# Fitting an antibody Fv to an exposed turn in a helix-turn-helix domain

The site on this HTH IS408-type domain-containing protein from Bacillota posed a mixed chemical problem. A short loop between helices exposed a glycine and a phenylalanine next to a leucine, while the neighbouring helix presented arginine, asparagine, glutamine and methionine. An antibody had to cover the nonpolar patch while accommodating the polar groups beside it. All structures and binding outcomes here came from computational prediction, and none was tested in the lab.

Target sequence: MTKYREILRLHSLGFTQRNIMQSCGVAQKTVVRVLRRANELTITWPLDETITDAVLEGMMFPKADKDISTKRKPDFVYIHKELLKK

Starting Fv: VH: QVQLKESGPDLVQPSQTLSLTCTVSGFSPPKPLDHWVRQPPGKGLEWVGTLFYRDHTIYNSALKSRLSISRDTSKNQVFLKLSSLETEDTAMYYCTRSELHFGEIEGLEYWGQGTSVTVSS VL: DIQMTQTTSSLSASLGDRVTFSCRASQDIFDDLNWYQQKPDGTVKLLIFYASKLQSGVPSRFSGSGSGTDYSLTIANLEQEDFATYFCQQDFSALLTFGSGTKLEIK

Predicted starting complex, target first:
């Protein structure tokens, strides 16, 4: 599992992308992809402890399945966005 | 332009605490990283520590037990405190600044002129 | 910690010469390698960042190259003001480290 929380935490402290690459053992493209996606969704540190790495993966990189996204899950989409807003 | 100037005592005694101030003037970026770098006589540059824009610090492992770096944002000042001084702490001390842009920095962009500190009985 | 090695402590050269400084990292630093000039009066300035990018205001006779663990700084057409000490430094790790420096002396 990618260390999404740690990537976001280190970024919030001012570490460079390459500092995060070394610390989290991930490729630079992964760091850039996570940080870009977090910015698009307005995901900022600090995060509540219930927002786990698994939750973040689902929020940032959901399955690209149009059938799932068009089936009656508007409440999940709005809940997701409201958690990001705080 | 950003300008940095170190200030503090030029002569201190062993076991005392060194207190240096870096005064920053000019444009202040939103995400500065402020560093201290020192150079013992006749030797190379040695990184001392970094103060991140949200006040997190990272220190040289050889110094961290004696080291404190902090800031006063209202006065645009960064401070270095190094306790339990030894003669080996004699050096030129520099403050430097990096600016964080989109998760990247471009080295240590801005340097003060340095201030000479001698630790001697 | 990432060690930066500059094995040559000094170089001698004449005005107009081309000189090259070497720097080696103890591991891949992914081009996060900077070069600094320290003049005899102690003033330090950034020359090159990210291995090969020229800092604003630095003359084009300075250039940087290399990748992985091996990096170089080159000065073409050496001028009087280039008499200085040159340091490499990595910021791939948040624990910053410098090479020991190479002093350029004019014959």
């Amino acid at each position: 599992m990618t260390k999404y929380r740690e990537i976001l935490r280190l970024h919030s402290l001012g570490f460079t992308q390459r500092n995060i690459m070394q610390s989290c053992g991930v490729a630079q493209k992964t760091v850039v992809r996570v940080l870009r996606r977090a910015n698009e969704l307005t995901i900022t540190w600090p995060l509540d402890e219930t927002i786990t790495d698994a939750v973040l993966e689902g929020m940032m990189f959901p399955k690209a399945d149009k059938d799932i996204s068009t089936k009656r899950k508007p409440d999940f989409v709005y809940i997701h966005k409201e958690l990001l807003k705080k | 332009q950003v300008q940095l100037k170190e200030s503090g005592p030029d002569l201190v005694q062993p076991s005392q605490t060194l207190s240096l101030t870096c005064t920053v003037s000019g444009f202040s970026p939103p995400k500065p990283l402020d560093h201290w770098v020192r150079q013992p006589p006749g030797k190379g540059l040695e990184w001392v520590g970094t103060l991140f824009y949200r006040d997190h610090t990272i220190y040289n492992s050889a110094l961290k037990s004696r080291l404190s770096i902090s800031r006063d944002t209202s006065k645009n000042q960064v401070f270095l405190k190094l306790s339990s001084l030894e003669t080996e702490d004699t050096a030129m001390y520099y403050c430097t600044r990096s600016e964080l842009h989109f998760g990247e920095i471009e080295g240590l962009e801005y340097w003060g002129q340095g201030t000479s500190v001698t630790v001697s009985s | 910690d990432i060690q930066m090695t500059q094995t040559t402590s000094s170089l001698s050269a004449s005005l107009g010469d081309r000189v090259t400084f070497s720097c080696r990292a103890s591991q891949d630093i992914f081009d996060d390698l900077n070069w600094y000039q320290q003049k005899p009066d102690g003033t330090v300035k950034l020359l090159i960042f990210y291995a090969s990018k020229l800092q604003s205001g630095v003359p084009s006779r300075f250039s940087g190259s290399g990748s992985g663990t091996d990096y170089s700084l080159t000065i073409a057409n050496l001028e009087q003001e280039d008499f200085a000490t040159y340091f490499c430094q990595q910021d791939f790790s948040a624990l910053l480290t410098f090479g020991s420096g190479t002093k350029l002396e004019i014959k």

Residues are numbered sequentially along each chain, so the numbers may differ from standard antibody schemes. Binder residues are labelled heavy-chain or light-chain, and all others belong to the target.

In the starting model, CDR-H2 covered target Ser12 through Phe15, CDR-H3 ran along Gly14 through Arg18, and the light chain faced Arg18, Asn19, Met21 and Gln22. Each mutant was built on and compared with the best design so far, which I call the template.

## CDR-H2 at the turn and CDR-L1 at the helix

Mutating heavy-chain Tyr53 to Asp was expected to reduce affinity. The tyrosine had packed against target Gly14 and hydrogen-bonded to the backbone of Ser12, whereas the mutant could not be placed on the target with confidence. Glycine leaves the main chain open for a partner to lie against, and a short, charged aspartate was probably a poor cover for that surface.

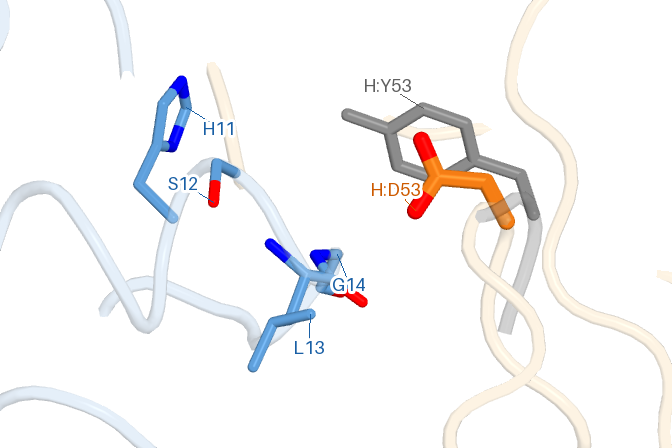
Heavy-chain Tyr53 to Asp near target Ser12, Leu13 and Gly14, with the old side chain in gray, the new one in orange and target residues in blue. These views use one predicted model apiece and draw its polar contacts as dashes; the description keeps to bonds found in a majority of the models.

Pairing heavy-chain Leu100 to Thr with light-chain Phe30 to Arg gave a predicted loss. The leucine had rested on target Gly14 and Thr16, and the phenylalanine had touched Met21 while its backbone bonded to Arg18. No reliable complex emerged for the mutant. Threonine offered less nonpolar surface, and the new arginine may have been repelled by target Arg18, but their effects could not be separated.

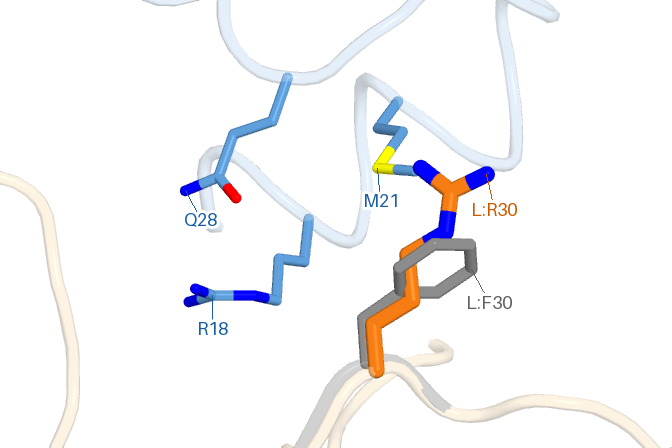
Light-chain Phe30 to Arg, overlaid on the template's pose, with target Arg18, Met21 and Gln28.

With heavy-chain Ile58 to Trp, affinity was expected to fall. The isoleucine had lain against target Phe15, and with tryptophan the binding pose became uncertain. Heavy-chain Phe52 and His56 and light-chain Ala94 already surrounded that ring, so there may have been too little room for an indole.

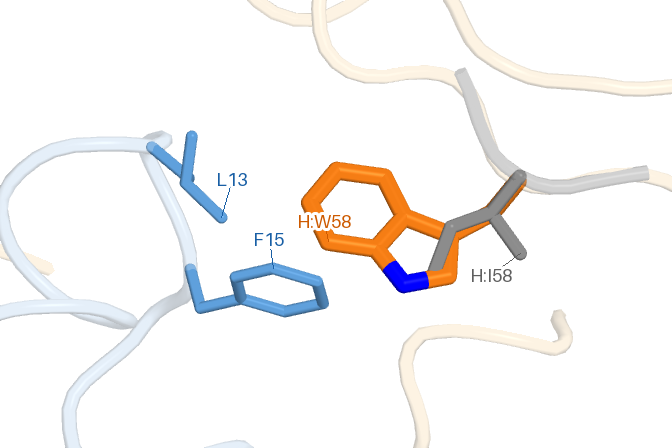
Heavy-chain Ile58 to Trp, superimposed on the template's pose, beside target Leu13 and Phe15.

Light-chain Phe30 to Ser produced a predicted gain and became the template. The serine kept no consistent contact, giving up both the packing on target Met21 and the backbone bond to Arg18. Light-chain Tyr50 also stopped packing on Arg18, and light-chain Asp91 lost its backbone bond to Asn19.

The new contacts appeared across the interface. Heavy-chain Tyr53 now packed on target Leu13 and made a main-chain hydrogen bond with it, while heavy-chain Arg54 bonded to the Ser12 backbone. Removing the bulky ring may have let the Fv settle closer to the turn.

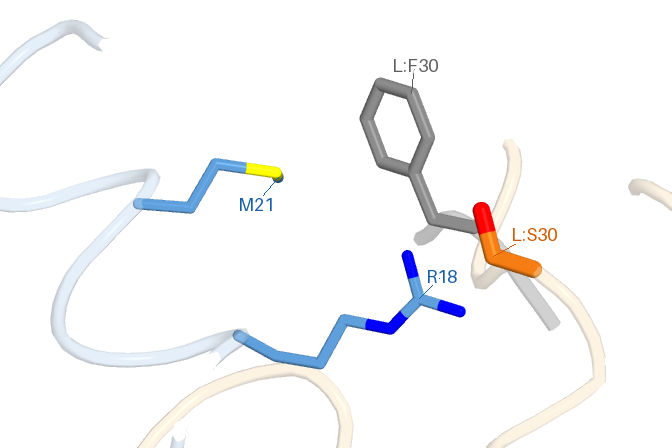
Light-chain Phe30 to Ser next to target Arg18 and Met21.

## The CDR-H2 tip, CDR-H3 and CDR-L3

Combining heavy-chain Tyr53 to Leu with light-chain Phe92 to Ile was expected to enhance affinity, and both mutations were carried forward. The leucine preserved the tyrosine's packing on target Leu13 and Gly14 and its main-chain bond to Leu13. In the light chain, the phenylalanine had packed on Met21 and Gln22, with backbone bonds to Asn19 and Gln22. Isoleucine kept that packing, reached Arg18 as well, and exchanged the Gln22 bond for a main-chain bond with Asn19.

Elsewhere, heavy-chain Phe102 picked up packing on target Leu35 and Arg36, and heavy-chain Glu104 settled against Gln17, although heavy-chain Arg54 lost its bond to the Ser12 backbone. Branched aliphatic groups may have fitted more closely than flat rings, but neither mutation could be credited alone.

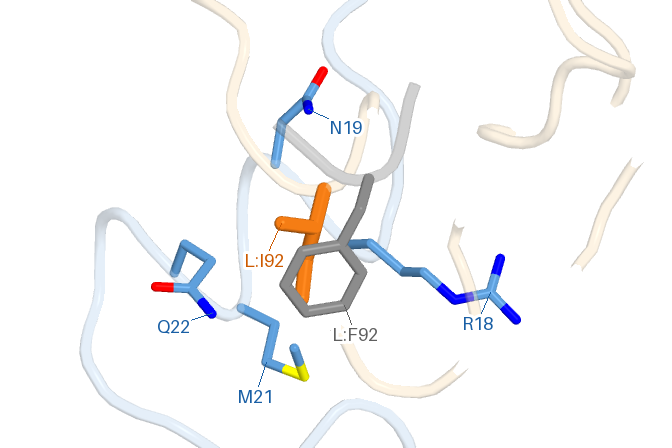
Light-chain Phe92 to Ile among target Arg18, Asn19, Met21 and Gln22.

Heavy-chain Leu53 to Ala brought a large predicted loss. Where leucine had covered target Leu13 and Gly14 and bonded to the Leu13 backbone, alanine left the complex without a dependable pose. Alanine has the same backbone groups, so the side chain's bulk was probably needed to hold them in place.

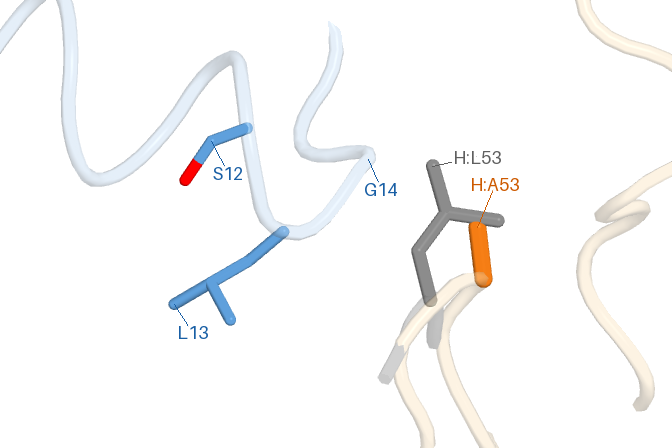
Heavy-chain Leu53 to Ala, laid onto the template's pose, with target Ser12, Leu13 and Gly14.

A mutant carrying heavy-chain Gly103 to Leu and light-chain Ser93 to Pro was expected to reduce affinity sharply. The leucine kept the glycine's main-chain bond with target Gln17 and added packing on Gln17 and Leu35. The serine had only grazed Asn19, and proline likewise just brushed Asn19, Gln22 and Ser23.

Heavy-chain Glu104 gained a hydrogen bond to Gln17, but heavy-chain Phe102 lost its backbone bond to that residue. Heavy-chain Phe52 also came off Gly14, and heavy-chain Arg54 off Leu13. Replacing a flexible glycine or introducing a rigid proline could each have strained a loop, which would explain why extra local packing did not pay.

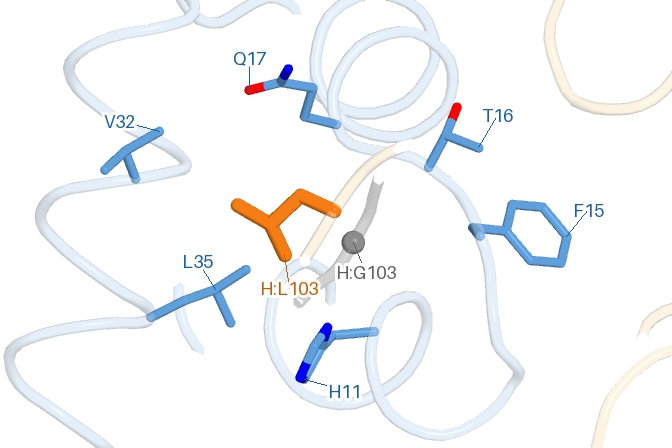
Heavy-chain Gly103 to Leu, with target residues including Thr16, Gln17, Val32 and Leu35.

Heavy-chain Glu104 to Asp together with light-chain Ile92 to Phe led to a large predicted loss. The glutamate had packed on target Gln17, and the shorter aspartate made no lasting contact. The restored phenylalanine touched Met21 and Gln22 and kept a backbone bond to Asn19, but lacked isoleucine's packing on Arg18 and its main-chain pairing with Asn19. Lost reach in CDR-H3, a poorer fit in CDR-L3, or both could have been responsible.

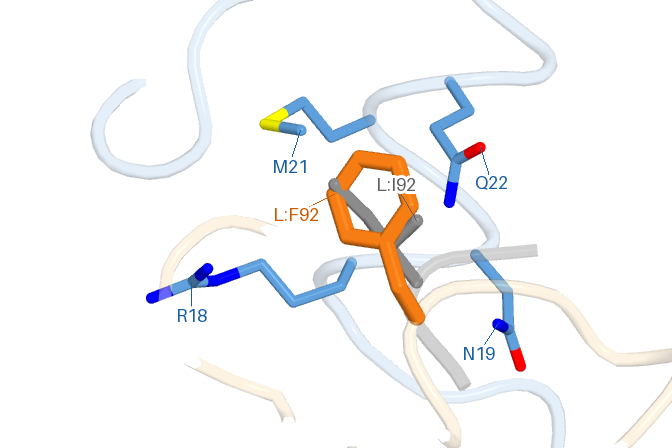
Light-chain Ile92 to Phe facing target Arg18, Asn19, Met21 and Gln22.

Affinity was expected to drop steeply when heavy-chain Arg54 to Asn was joined by light-chain Ser30 to Phe. In the template, the arginine hydrogen-bonded to target Ser12 and lay along Leu13, while the serine made only glancing contact with Arg18. The mutant had no trustworthy pose. Asparagine may have been too short to replace arginine, but the returning phenylalanine had already compared poorly with serine, so the arginine's own contribution stayed unclear.

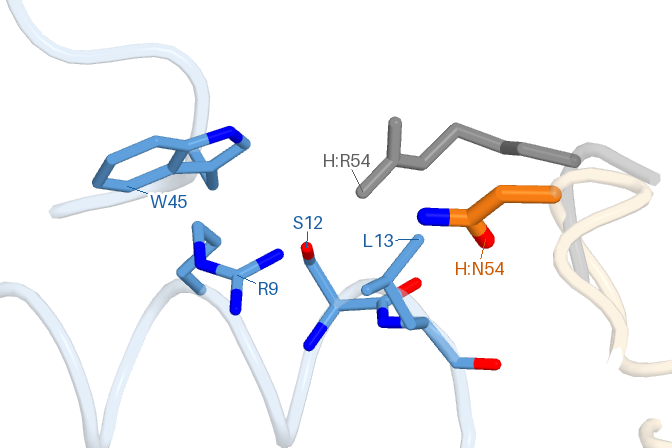
Heavy-chain Arg54 to Asn, overlaid on the template's pose, near target Arg9, Ser12, Leu13 and Trp45.

Changing heavy-chain Leu53 to Tyr and light-chain Ile92 to His gave a large predicted loss. Tyrosine made the same contacts with target Leu13 and Gly14 as leucine. Histidine kept a backbone bond to Asn19 and added a hydrogen bond to Gln22, but gave up the main-chain pairing with Asn19 and all packing on Arg18, Met21 and Gln22.

Heavy-chain Phe102 also left Leu35 and Arg36, and light-chain Asp91 lost the backbone bond to Asn19 that it had regained in the template. The contacts pointed toward histidine being a poor replacement for a nonpolar group, although the tyrosine could not be ruled out.

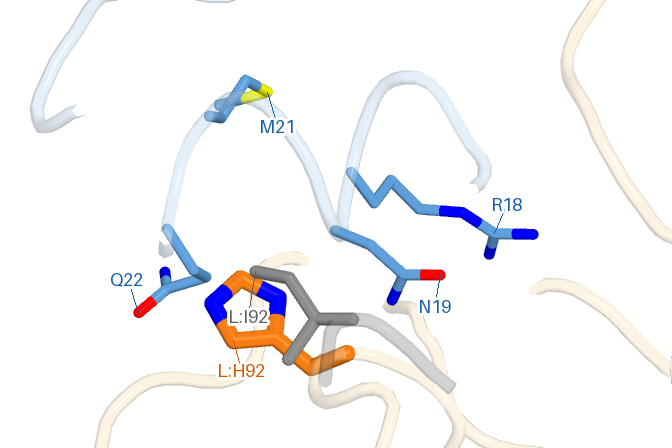
Light-chain Ile92 to His alongside target Arg18, Asn19, Met21 and Gln22.

## The CDR-L3 backbone at Asn19

Light-chain Asp91 to Glu left predicted affinity about the same, and the template was kept. Both residues bonded to target Asn19 through their backbone, so lengthening the acid offered nothing new.

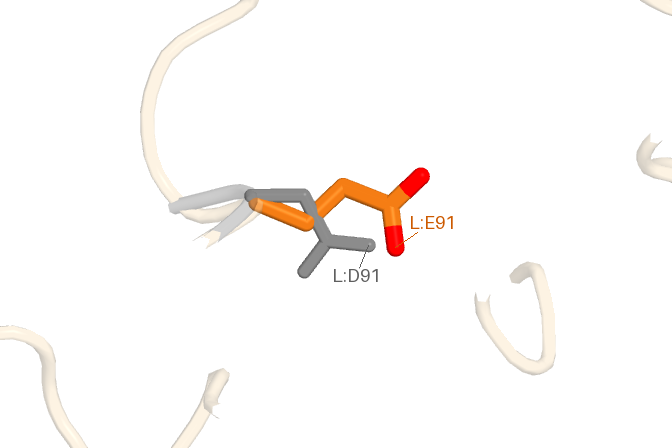
Light-chain Asp91 to Glu, with no target residue close enough to draw.

Light-chain Asp91 to Gly was expected to enhance affinity, and this mutant took over as the template. Glycine retained the backbone bond to target Asn19, while light-chain Ile92 lost its main-chain pairing with that residue. The contacts did not explain the gain. Glycine may have relaxed the loop or removed a charge that did no useful work, and either would fit the similar results for aspartate and glutamate.

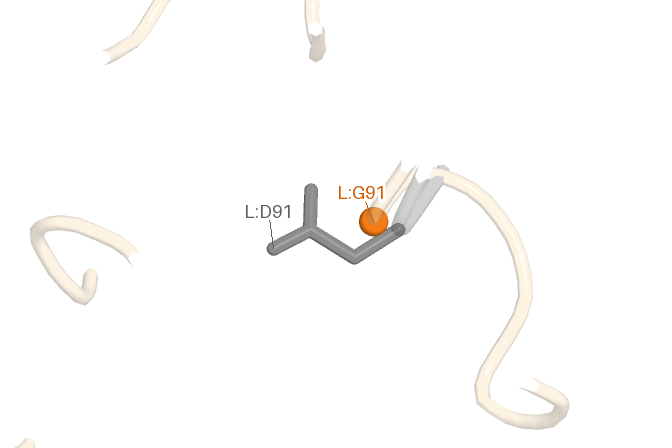
Light-chain Asp91 to Gly, with no target residue within drawing range.

## CDR-H1, CDR-L2 and the heavy-chain contact loops

Heavy-chain Pro30 to Thr made no appreciable difference to predicted affinity and was not adopted. Neither residue held a contact with the target, and freeing this part of CDR-H1 from the proline ring apparently mattered little.

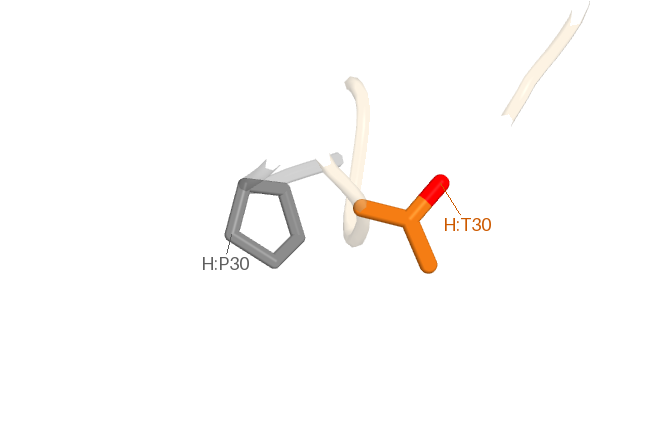
Heavy-chain Pro30 to Thr, with no target residue near enough to show.

Light-chain Gln55 to His was also predicted to be neutral, so glutamine stayed. This CDR-L2 position had no regular target partner before or after the exchange of one polar group for another.

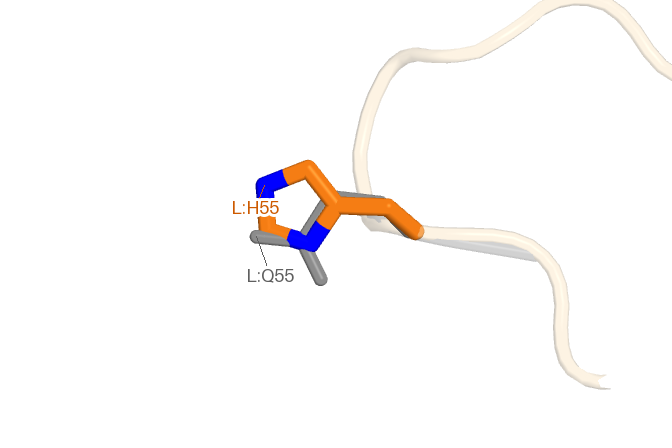
Light-chain Gln55 to His, too far from the target for any of its residues to be drawn.

Heavy-chain Phe102 to Ile was expected to reduce affinity. The backbone bond to target Gln17 survived, but packing on Leu35 and Arg36 disappeared. Isoleucine was hydrophobic too, so the difference probably lay in the ring's greater reach and broad face.

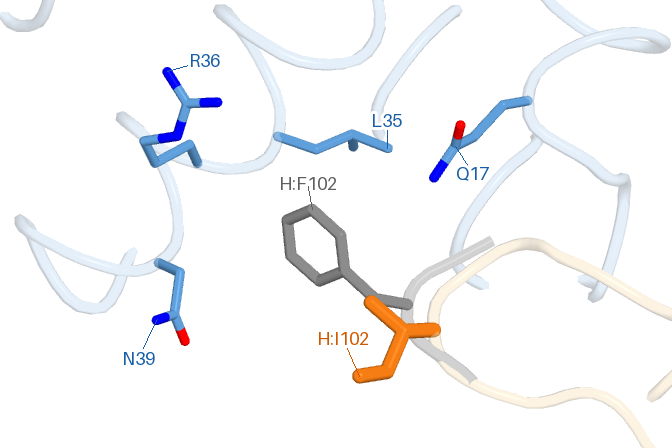
Heavy-chain Phe102 to Ile near target Gln17, Leu35, Arg36 and Asn39.

For heavy-chain Pro29 to His, predicted affinity was essentially unchanged, and the template stood. Neither proline nor histidine engaged the target consistently, so the imidazole's hydrogen-bonding capacity went unused there.

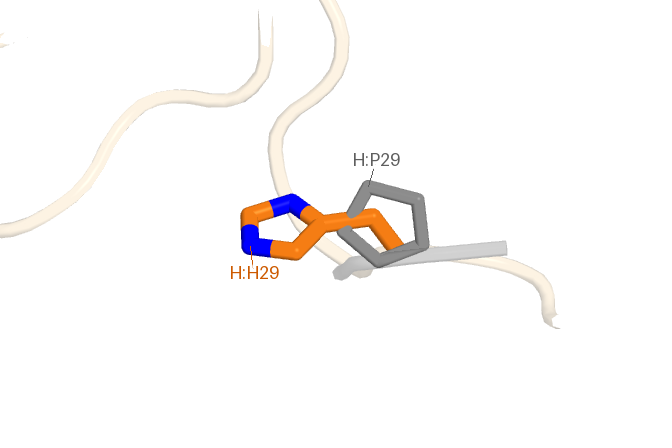
Heavy-chain Pro29 to His, with no target residue close enough to appear.

Heavy-chain Pro32 to Tyr yielded neither a predicted gain nor a loss and was not kept. Like the proline it replaced, the much larger tyrosine found no stable contact with the target.

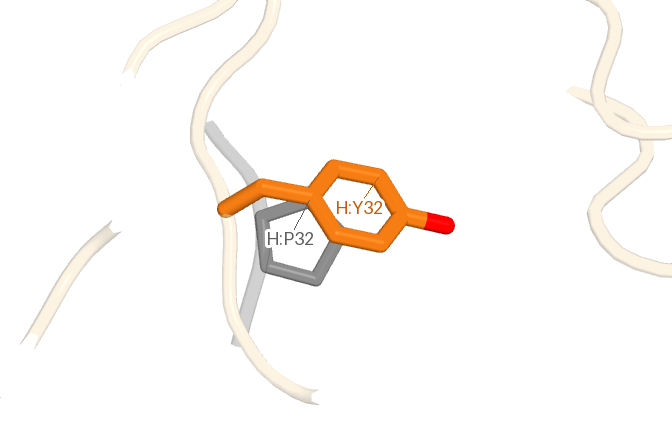
Heavy-chain Pro32 to Tyr, with no target residue in range.

Heavy-chain Leu53 to Ala, retried on the template containing light-chain Gly91, again gave a large predicted loss. This time the model showed alanine only skimming target Leu13, without leucine's packing on Leu13 and Gly14 or its main-chain bond. That supported the idea that the side chain helped seat the backbone.

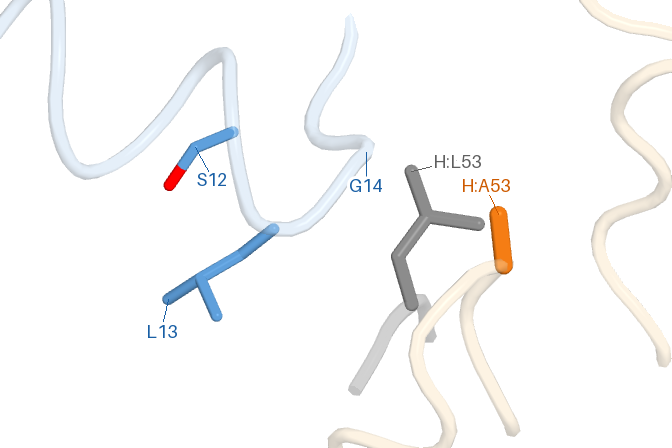
Heavy-chain Leu53 to Ala beside target Ser12, Leu13 and Gly14.

## What this surface asked of a binder

The best design carried heavy-chain Tyr53 to Leu and light-chain Phe30 to Ser, Asp91 to Gly and Phe92 to Ile. It was expected to bind far better than the starting Fv, and its interface was modelled with confidence.

Final Fv: VH: QVQLKESGPDLVQPSQTLSLTCTVSGFSPPKPLDHWVRQPPGKGLEWVGTLFLRDHTIYNSALKSRLSISRDTSKNQVFLKLSSLETEDTAMYYCTRSELHFGEIEGLEYWGQGTSVTVSS VL: DIQMTQTTSSLSASLGDRVTFSCRASQDISDDLNWYQQKPDGTVKLLIFYASKLQSGVPSRFSGSGSGTDYSLTIANLEQEDFATYFCQQGISALLTFGSGTKLEIK

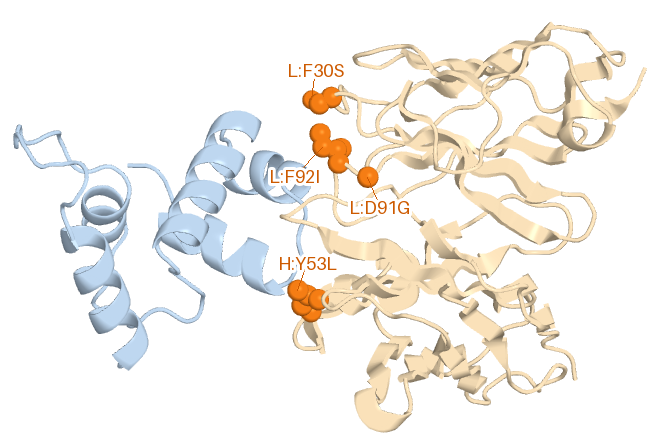
The final complex, with the target in pale blue, the binder in pale orange and side chains that differ from the start as orange spheres.

The predictions favored nonpolar cover over target Leu13, Gly14 and Phe15. Heavy-chain position 53 needed a substantial hydrophobic side chain, with leucine in the best design and tyrosine workable. Heavy-chain Phe52, His56, Ile58 and Leu100 completed that cover, and heavy-chain Arg54 reached Ser12. In CDR-H3, the models favored an aromatic ring at heavy-chain 102 against target Leu35 and Arg36, with the backbones of heavy-chain Phe102 and Gly103 bonded to Gln17.

In the light chain, the preferred residues were a small serine at 30, whose backbone bonded to target Arg18 in the final model, and glycine at 91, whose backbone met Asn19. Isoleucine at light-chain 92 lay against Arg18 and Met21, though it was only ever changed alongside another residue.

The predictions argued against alanine or aspartate at heavy-chain 53, tryptophan at heavy-chain 58, isoleucine at heavy-chain 102 and phenylalanine at light-chain 30. Mutations at the noncontacting CDR-H1 and CDR-L2 positions offered little. Overall, the models favored backbone hydrogen bonds along the turn and adjoining helix, supported by side chains large enough to pack without crowding.